The surface that this binder covers is a mixed one: a run of strands carrying leucine, isoleucine, alanine and a tyrosine, dotted with lysines, an arginine and a glutamate, and bordered by loops and the end of a helix. It belongs to riboflavin kinase from a Patescibacteria bacterium, an enzyme that phosphorylates riboflavin to make FMN. The binder is a small protein of 68 residues. Every structure and every change in binding described here is computed, not measured in a lab.

The target's sequence: MASQRIETKNNIETPPAVAAAAVLNPPFYIAGKVQEGDKRGRELGFPTVNMKIGNLTIPYGVYVVLAKIKERILKGIAHVGIVETFNVKDPRCEVHLLDYNGDLYNERVELNLLKLLRQVKKFHDSQELVLQLKEDEKAARHFLKNL

The starting binder: QALSLIEEARRKAEKTIRELRGDPEFREALRAAPDDGDDSGDTSVIQIQDENGQTQVVAASDVRKVLQ

In silico complex, binder last:
Amino acid sequence: MASQRIETKNNIETPPAVAAAAVLNPPFYIAGKVQEGDKRGRELGFPTVNMKIGNLTIPYGVYVVLAKIKERILKGIAHVGIVETFNVKDPRCEVHLLDYNGDLYNERVELNLLKLLRQVKKFHDSQELVLQLKEDEKAARHFLKNL
Amino acid sequence: QALSLIEEARRKAEKTIRELRGDPEFREALRAAPDDGDDSGDTSVIQIQDENGQTQVVAASDVRKVLQ
């Protein structure tokens, strides 16, 4: 399989695999179990579900996503980035599901990351973060409507 | 429409997994991956690329189910 790459991601630091002559662009497919979400997102009105993704070659950023959970297809916004806990850098995919507010802990989810919207950035306060998340939601809905 | 996109992505991932079944590097990666399901929520994943260079990330437990 000339273009296929294999990598195990479980707390082991592995450099991102470099595909020959390829820039890694969406779409990306991620499947696994939902893990405990970040309390901060819930407190800001943007509850998320969390998936540990290991040290992957998926570029960090904010993506438009479609999520399948059980029999439901949901629109969403995924943040692919580093979460640092207990001095461990932990790449995570945090998904805010649009039009959904339930608890999905330990459910299996399939994600199709379809479009990179922007880089992850730091915000001066929670108001800036919330405004950006609303902008991201608008962009995601626009993209998904035109599929 | 959205369902067909996710199902197609899943089918491509499963096809790639089956094609890699005999690959020694893939078998070692899968053997080395711990099982999921502890209360901490930690999950081992396998990253693969299909023939078109598209990246797929699948929980090791899901990979094992595909290969059963």

Two parts of the binder do most of the touching. Helix 1 lays A2, L3 and I6 over the target's L66, K68 and I73, while A9, R10 and A13 sit against the target's Y29. Strand 2 runs alongside a target strand, with T55, V57 and A59 forming backbone hydrogen bonds to the target's Y29 and A31. Around these, Q47 on strand 1 bonds to the target's T57, and two acidic residues, D42 and D62, form salt bridges with the target's K52 and R108.

Mutations come in rounds. Each is made on the parent sequence, meaning the best design so far, and a variant becomes the new parent only if it is a better predicted binder.

The first round tests Q54E, on strand 2. It is predicted to be tolerated, with no real change, and the parent sequence stays. Q54 rests against the target's P27, and E54 does the same. Proline has no charge to pair with the new acid, which may be why little changes.

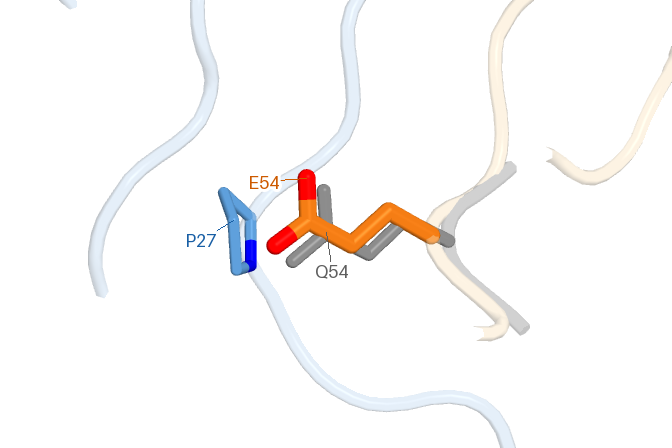
Close-up of Q54E, with the old side chain in gray, the new one in orange and the target's P27 in blue. In every panel, a dashed line is a polar contact in that particular model; the text counts only contacts that most of the models share.

The next round places R10N in the middle of helix 1. The mutation is predicted to be damaging, so the parent is kept. R10 lies against the target's Y29 and forms a salt bridge with the target's E110. The variant has no pose reliable enough to read its new contacts, but asparagine is uncharged and cannot form that salt bridge, a likely part of the loss.

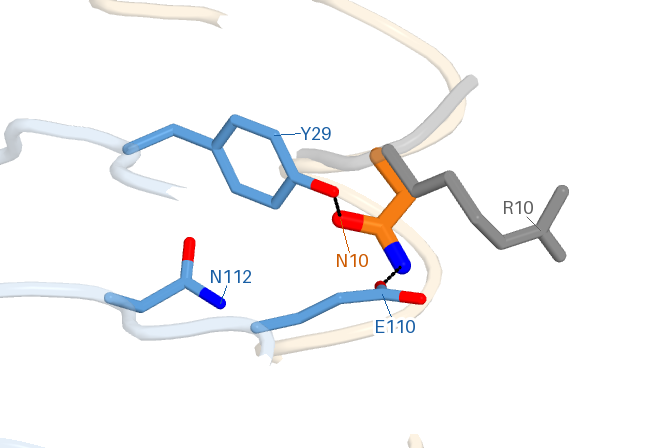
Close-up of R10N beside the target's Y29, E110 and N112.

V57N moves to the centre of strand 2. The modelled interface deteriorates, and V57 remains in the parent. Its backbone pairs with the target's Y29 and A31, while its side chain covers the target's I30 and L56. Again the variant's pose is too uncertain to interpret. A polar side chain probably suits those two nonpolar neighbours poorly.

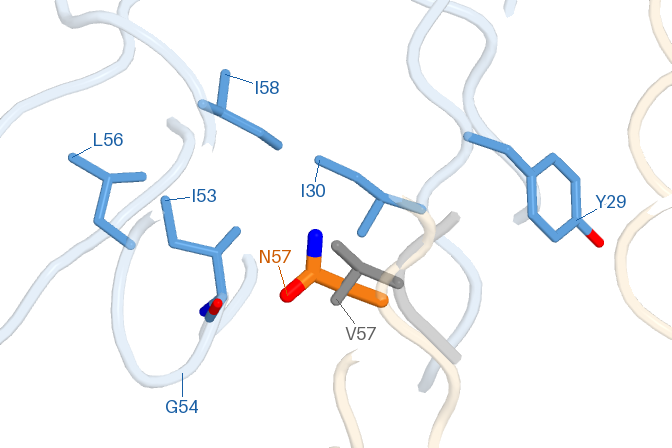
Close-up of V57N among the target's Y29, I30, I53, G54, L56 and I58.

At the start of helix 1, the following round tries A2F. Computed binding goes up, and A2F is carried forward in a new parent sequence. A2 touches only the target's L66; F2 reaches L66, K75 and L144. Some contacts elsewhere disappear: G41's backbone hydrogen bond to the target's Q35, and the packing of D42 on K52 and D62 on R108. The larger nonpolar surface of phenylalanine presumably outweighs them.

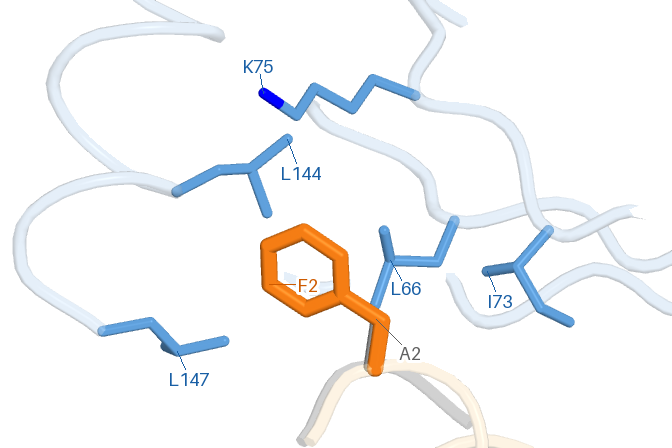
Close-up of A2F with the target's L66, I73, K75, L144 and L147.

I46K, on strand 1, is a far poorer predicted binder, and the parent stands. I46 makes only slight contact with the target's E7, and the variant gives no dependable pose, so the target contacts do not account for so large a drop. One possibility is that I46 helps hold the binder itself together, where a charge would be unwelcome.

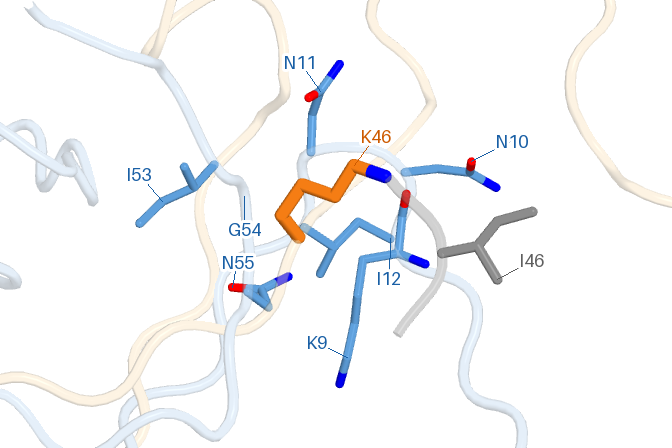
Close-up of I46K laid onto the parent's pose, with the target's K9, N10, N11, I12, I53, G54 and N55.

Two loop mutations arrive together in the A33K/S40Y round. The pair is predicted to be severely damaging and is dropped. Neither A33 nor S40 holds a steady contact with the target, and the variant's pose is unreliable. The contacts therefore offer no explanation, and nothing here shows which mutation does the harm.

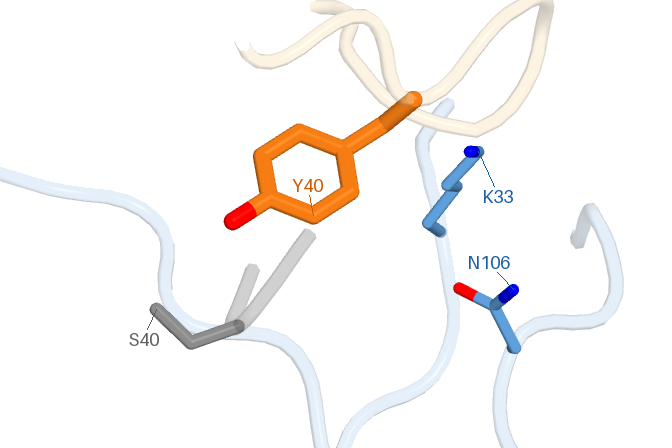
Close-up of S40Y, from the A33K/S40Y round, laid onto the parent's pose near the target's K33 and N106.

Q49Y sits further along strand 1. It is predicted to be damaging, and Q49 is retained. Q49 pairs backbone to backbone with the target's R5 and also packs against it. Y49 still packs against R5 and adds a hydrogen bond to the target's T57, but the backbone pairing is gone. The bulkier side chain may disturb the strand's fit, at a cost the new bond does not cover.

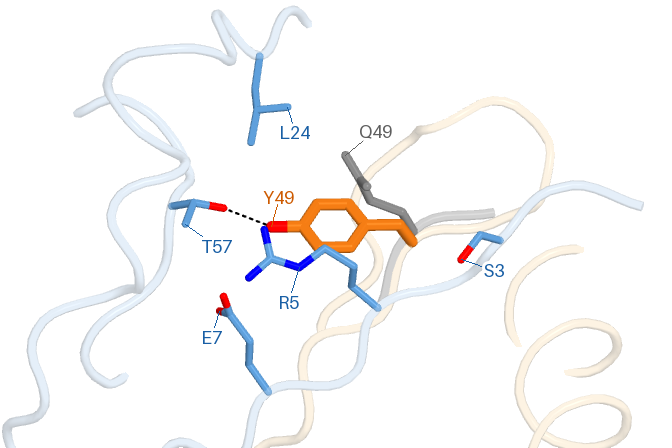
Close-up of Q49Y with the target's S3, R5, E7, L24 and T57.

On strand 2, the next mutation is Q56F. The modelled interface improves, and the parent sequence now carries A2F and Q56F. The contact list hardly changes: Q56 packs against the target's Y29, and so does F56. What differs is the character of the contact, since an aromatic, nonpolar side chain is likely a better match for a tyrosine ring than an amide is.

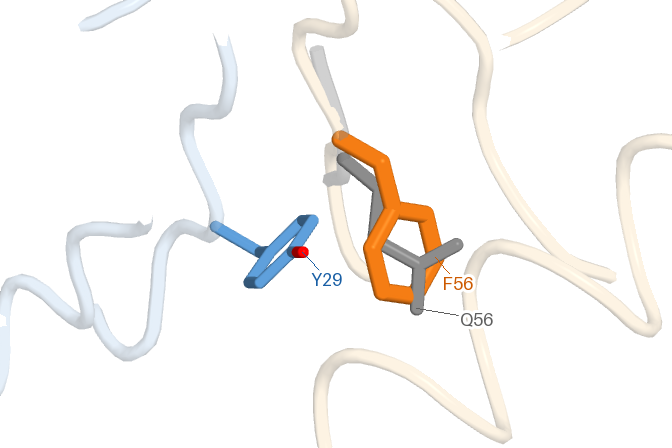
Close-up of Q56F facing the target's Y29.

L5P introduces a proline into helix 1. Computed binding goes down sharply, and L5 is kept. L5 packs on the target's L147, whereas P5 lands on L66. Nearby, I6 gains contact with the target's N112 and the binder's E7 forms a salt bridge with the target's K68, yet F2 loses L66, K75 and L144 altogether. Proline fits badly inside a helix, so the mutation probably shifts this whole end of the binder.

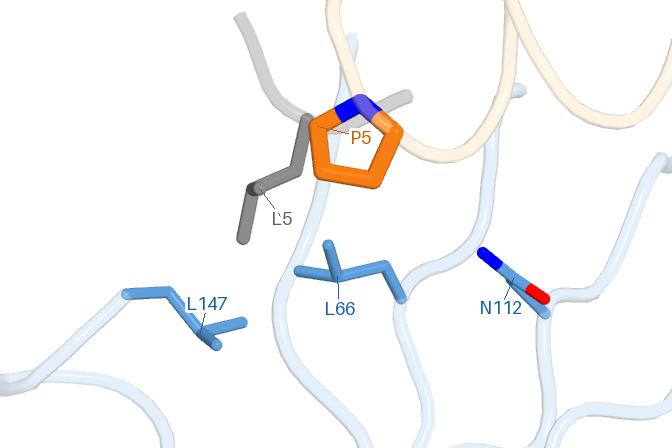
Close-up of L5P with the target's L66, N112 and L147.

The R10N/G41Q round revisits position 10 and adds a loop mutation. The double variant is a poorer predicted binder than the parent, which remains in place. R10 still has its salt bridge with the target's E110, despite the like charge of the target's K68 close by. N10 keeps to Y29, packing and hydrogen bonding there, but the salt bridge is lost. Q41 makes no steady contact, where G41's backbone bonds to the target's Q35. R10N alone is also predicted to be damaging in the earlier parent, so it may be responsible here too, though the share of G41Q stays unknown.

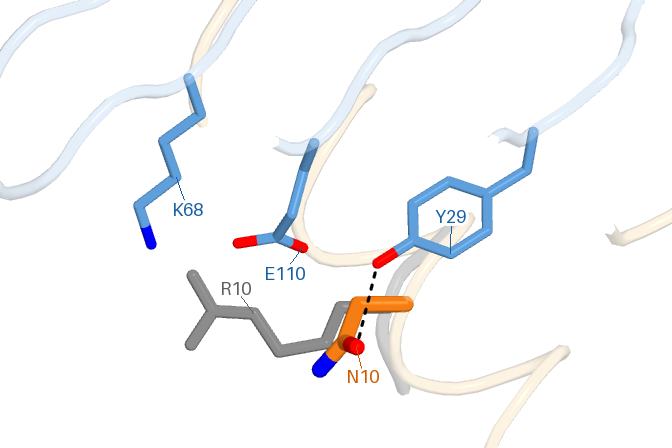
Close-up of R10N, from the R10N/G41Q round, with the target's Y29, K68 and E110.

R31A falls on helix 2. It is predicted to be tolerated, about level with the parent, which does not change. Neither R31 nor A31 of the binder has a steady contact with the target, so a neutral result is unsurprising.

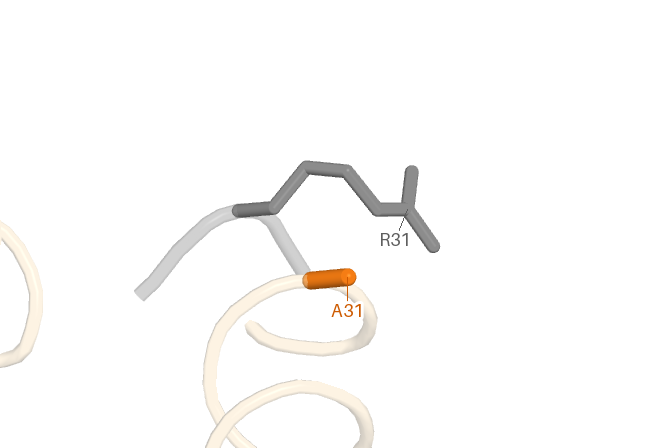
Close-up of R31A, where no target residue is close enough to be drawn.

In the Q47Y round, on strand 1, the mutation is predicted to be damaging and the parent holds. Q47 packs on the target's L56 and hydrogen bonds to T57, including its backbone. Y47 packs on the target's E7 and T57 but makes neither bond, while T43 picks up a hydrogen bond to the target's Q35. The larger ring apparently does not make up for the polar contacts it gives away.

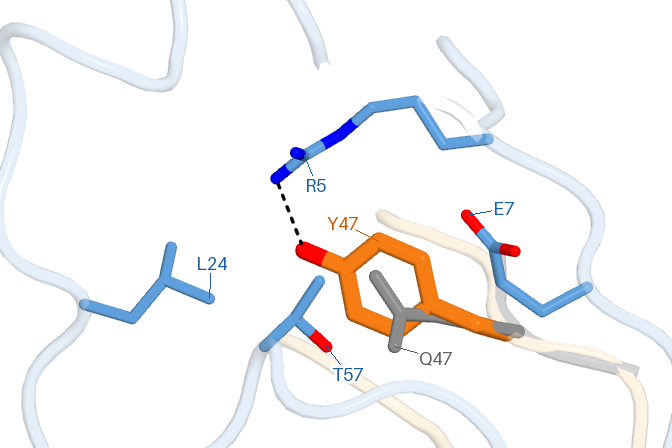
Close-up of Q47Y, the old binder laid onto the new pose, with the target's R5, E7, L24 and T57.

R10D reverses the charge at position 10. It is a far poorer predicted binder, and R10 stays. D10 hydrogen bonds to the target's Y29 but now sits near E110, acid beside acid, and repulsion there is the probable cause. Around it, L5 gains contact with the target's N112, and I6 loses A67 and E110.

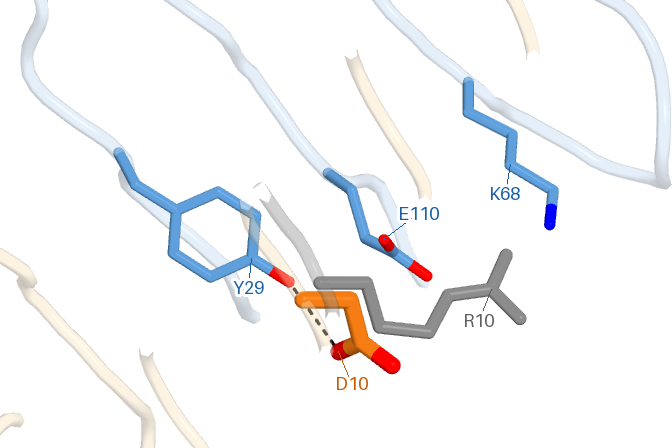
Close-up of R10D with the target's Y29, K68 and E110.

G41A tests the loop position on its own. It makes no appreciable difference to computed binding, so the parent is unchanged. G41's backbone hydrogen bond to the target's Q35 vanishes and A41 has no steady contact, which suggests that this bond contributes little.

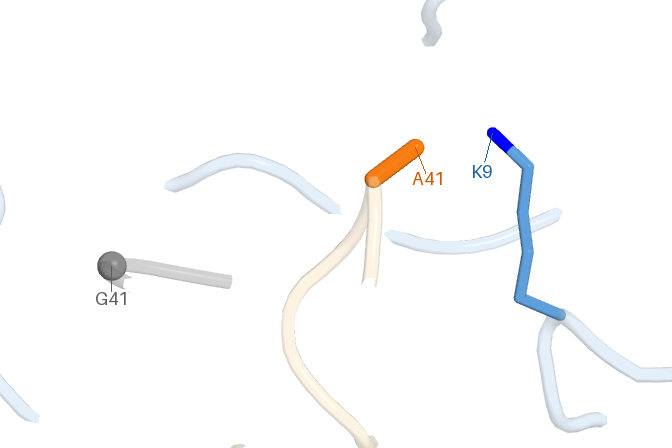
Close-up of G41A, the old binder laid onto the new pose, near the target's K9.

Also in a loop, D36Q is predicted to be tolerated, and the parent sequence stays as it is. D36 makes only faint contact with the target's K33, and Q36 has nothing steady. With so little contact to lose, a neutral result seems reasonable.

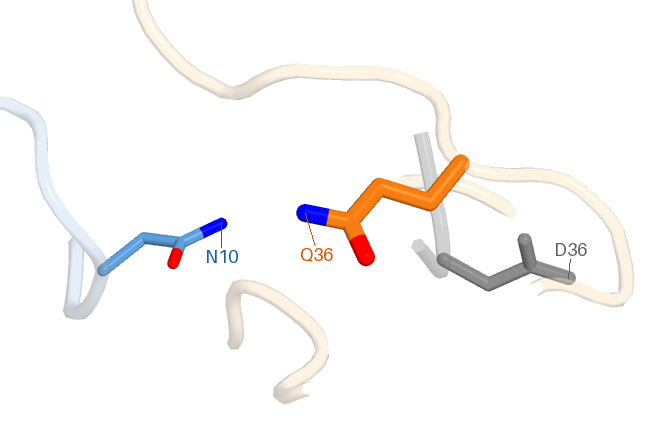
Close-up of D36Q, the old binder laid onto the new pose, near the target's N10.

V45A trims a side chain on strand 1. The modelled interface neither improves nor deteriorates to any real degree, and V45 remains. V45 packs on the target's I53, while the smaller A45 just grazes it. That contact seems to add little to the prediction.

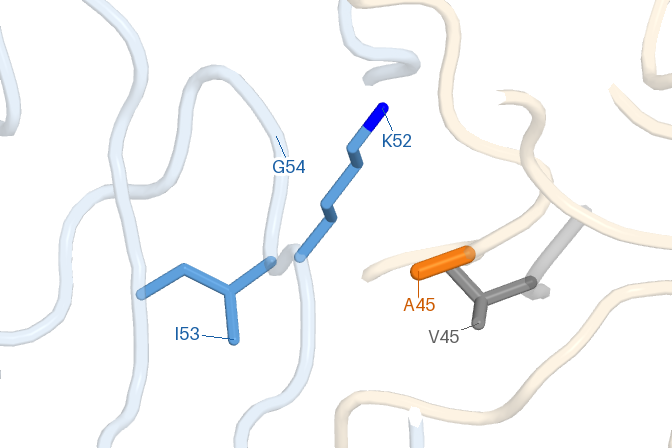
Close-up of V45A with the target's K52, I53 and G54.

T55L/V58I changes two positions on strand 2 at once. The pair is predicted to be advantageous, and both mutations join A2F and Q56F in the parent sequence. T55 packs on the target's F28; L55 covers F28 and the target's I58, and keeps its backbone hydrogen bonds with Y29. At position 58 of the binder, isoleucine packs on Y29 just as valine does. More nonpolar surface over nonpolar neighbours is a plausible reason, but the two mutations are never separated.

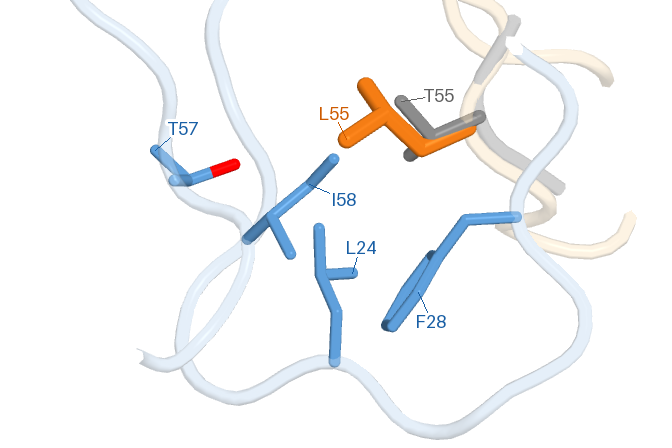
Close-up of T55L, from the T55L/V58I round, with the target's L24, F28, T57 and I58.

D23S lies in a loop near the end of helix 1. It is predicted to be tolerated, leaving the parent as it was. Neither side chain makes steady contact with the target, so losing the charge appears to matter little.

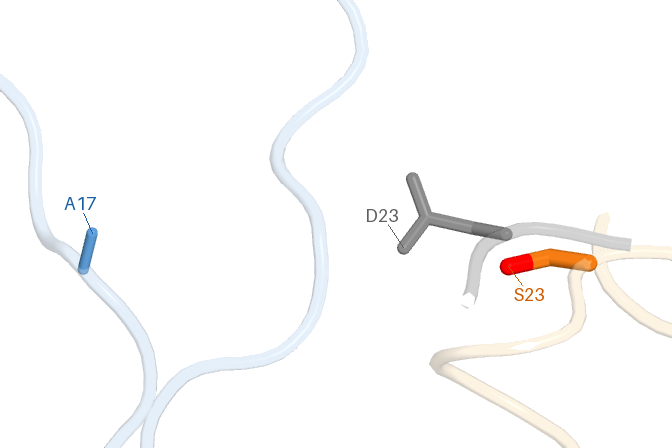
Close-up of D23S near the target's A17.

G22D, next door, adds a charge to the same loop. The variant and its parent are about equal as predicted binders, and the parent is retained. G22 has no steady target contact and neither does D22. L5 loses its packing on the target's L147 in this model, apparently at little cost.

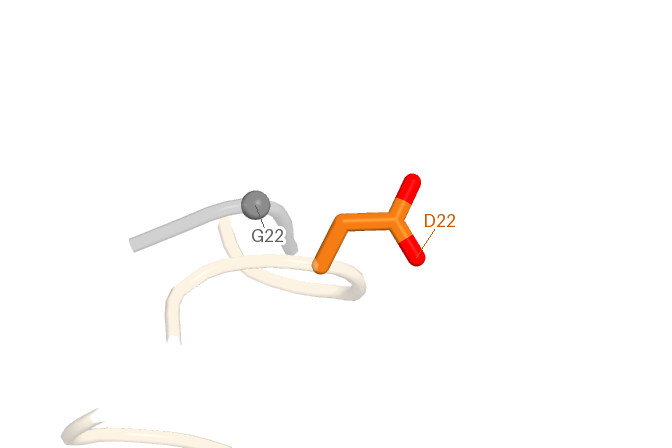
Close-up of G22D, where no target residue is close enough to be drawn.

The best design overall is therefore the parent carrying A2F, Q56F, T55L and V58I. It is a far better predicted binder than the starting design, and its modelled interface is a confident one.

The final binder: QFLSLIEEARRKAEKTIRELRGDPEFREALRAAPDDGDDSGDTSVIQIQDENGQLFVIAASDVRKVLQ

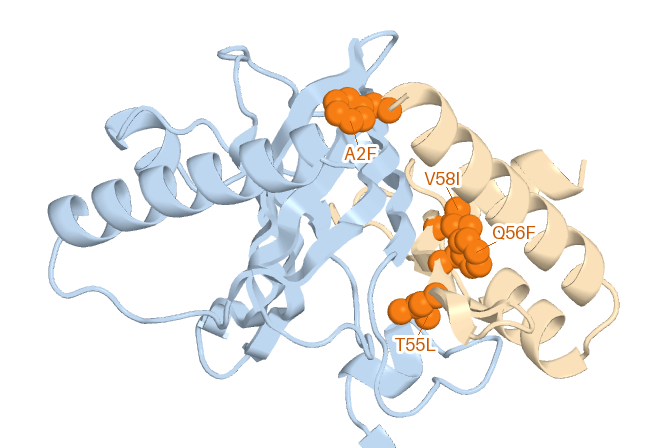
The whole final complex, with the target in pale blue, the binder in pale orange, and the side chains that differ from the start as orange spheres.

What the predictions favor on this target is a nonpolar helix face beside a nonpolar strand, with a few well-placed charges. At position 2, a large aromatic side chain is preferred to alanine, because it can spread over the target's L66, K75 and L144. L3 and I6 cover the same region in the final model, though neither is tested. Position 5 should not be proline; other choices there remain open.

Position 10 favors arginine, whose positive charge meets the target's E110. Asparagine is predicted to be worse, and aspartate much worse.

Along strand 2, position 56 favors phenylalanine against the target's Y29, and position 57 favors valine over asparagine. Leucine at 55 and isoleucine at 58 are favored as a pair, with their separate shares unknown. On strand 1, glutamine is preferred to tyrosine at both 47 and 49, and a lysine at 46 is best avoided even though that position barely meets the target. D42 and D62, untested, keep their salt bridges with the target's K52 and R108.

The mutations tried singly at 22, 23, 31, 36, 41, 45 and 54 change little, so these positions look permissive, at least toward those residues. Loops still call for care: A33K/S40Y is strongly disfavored for reasons the contacts do not reveal.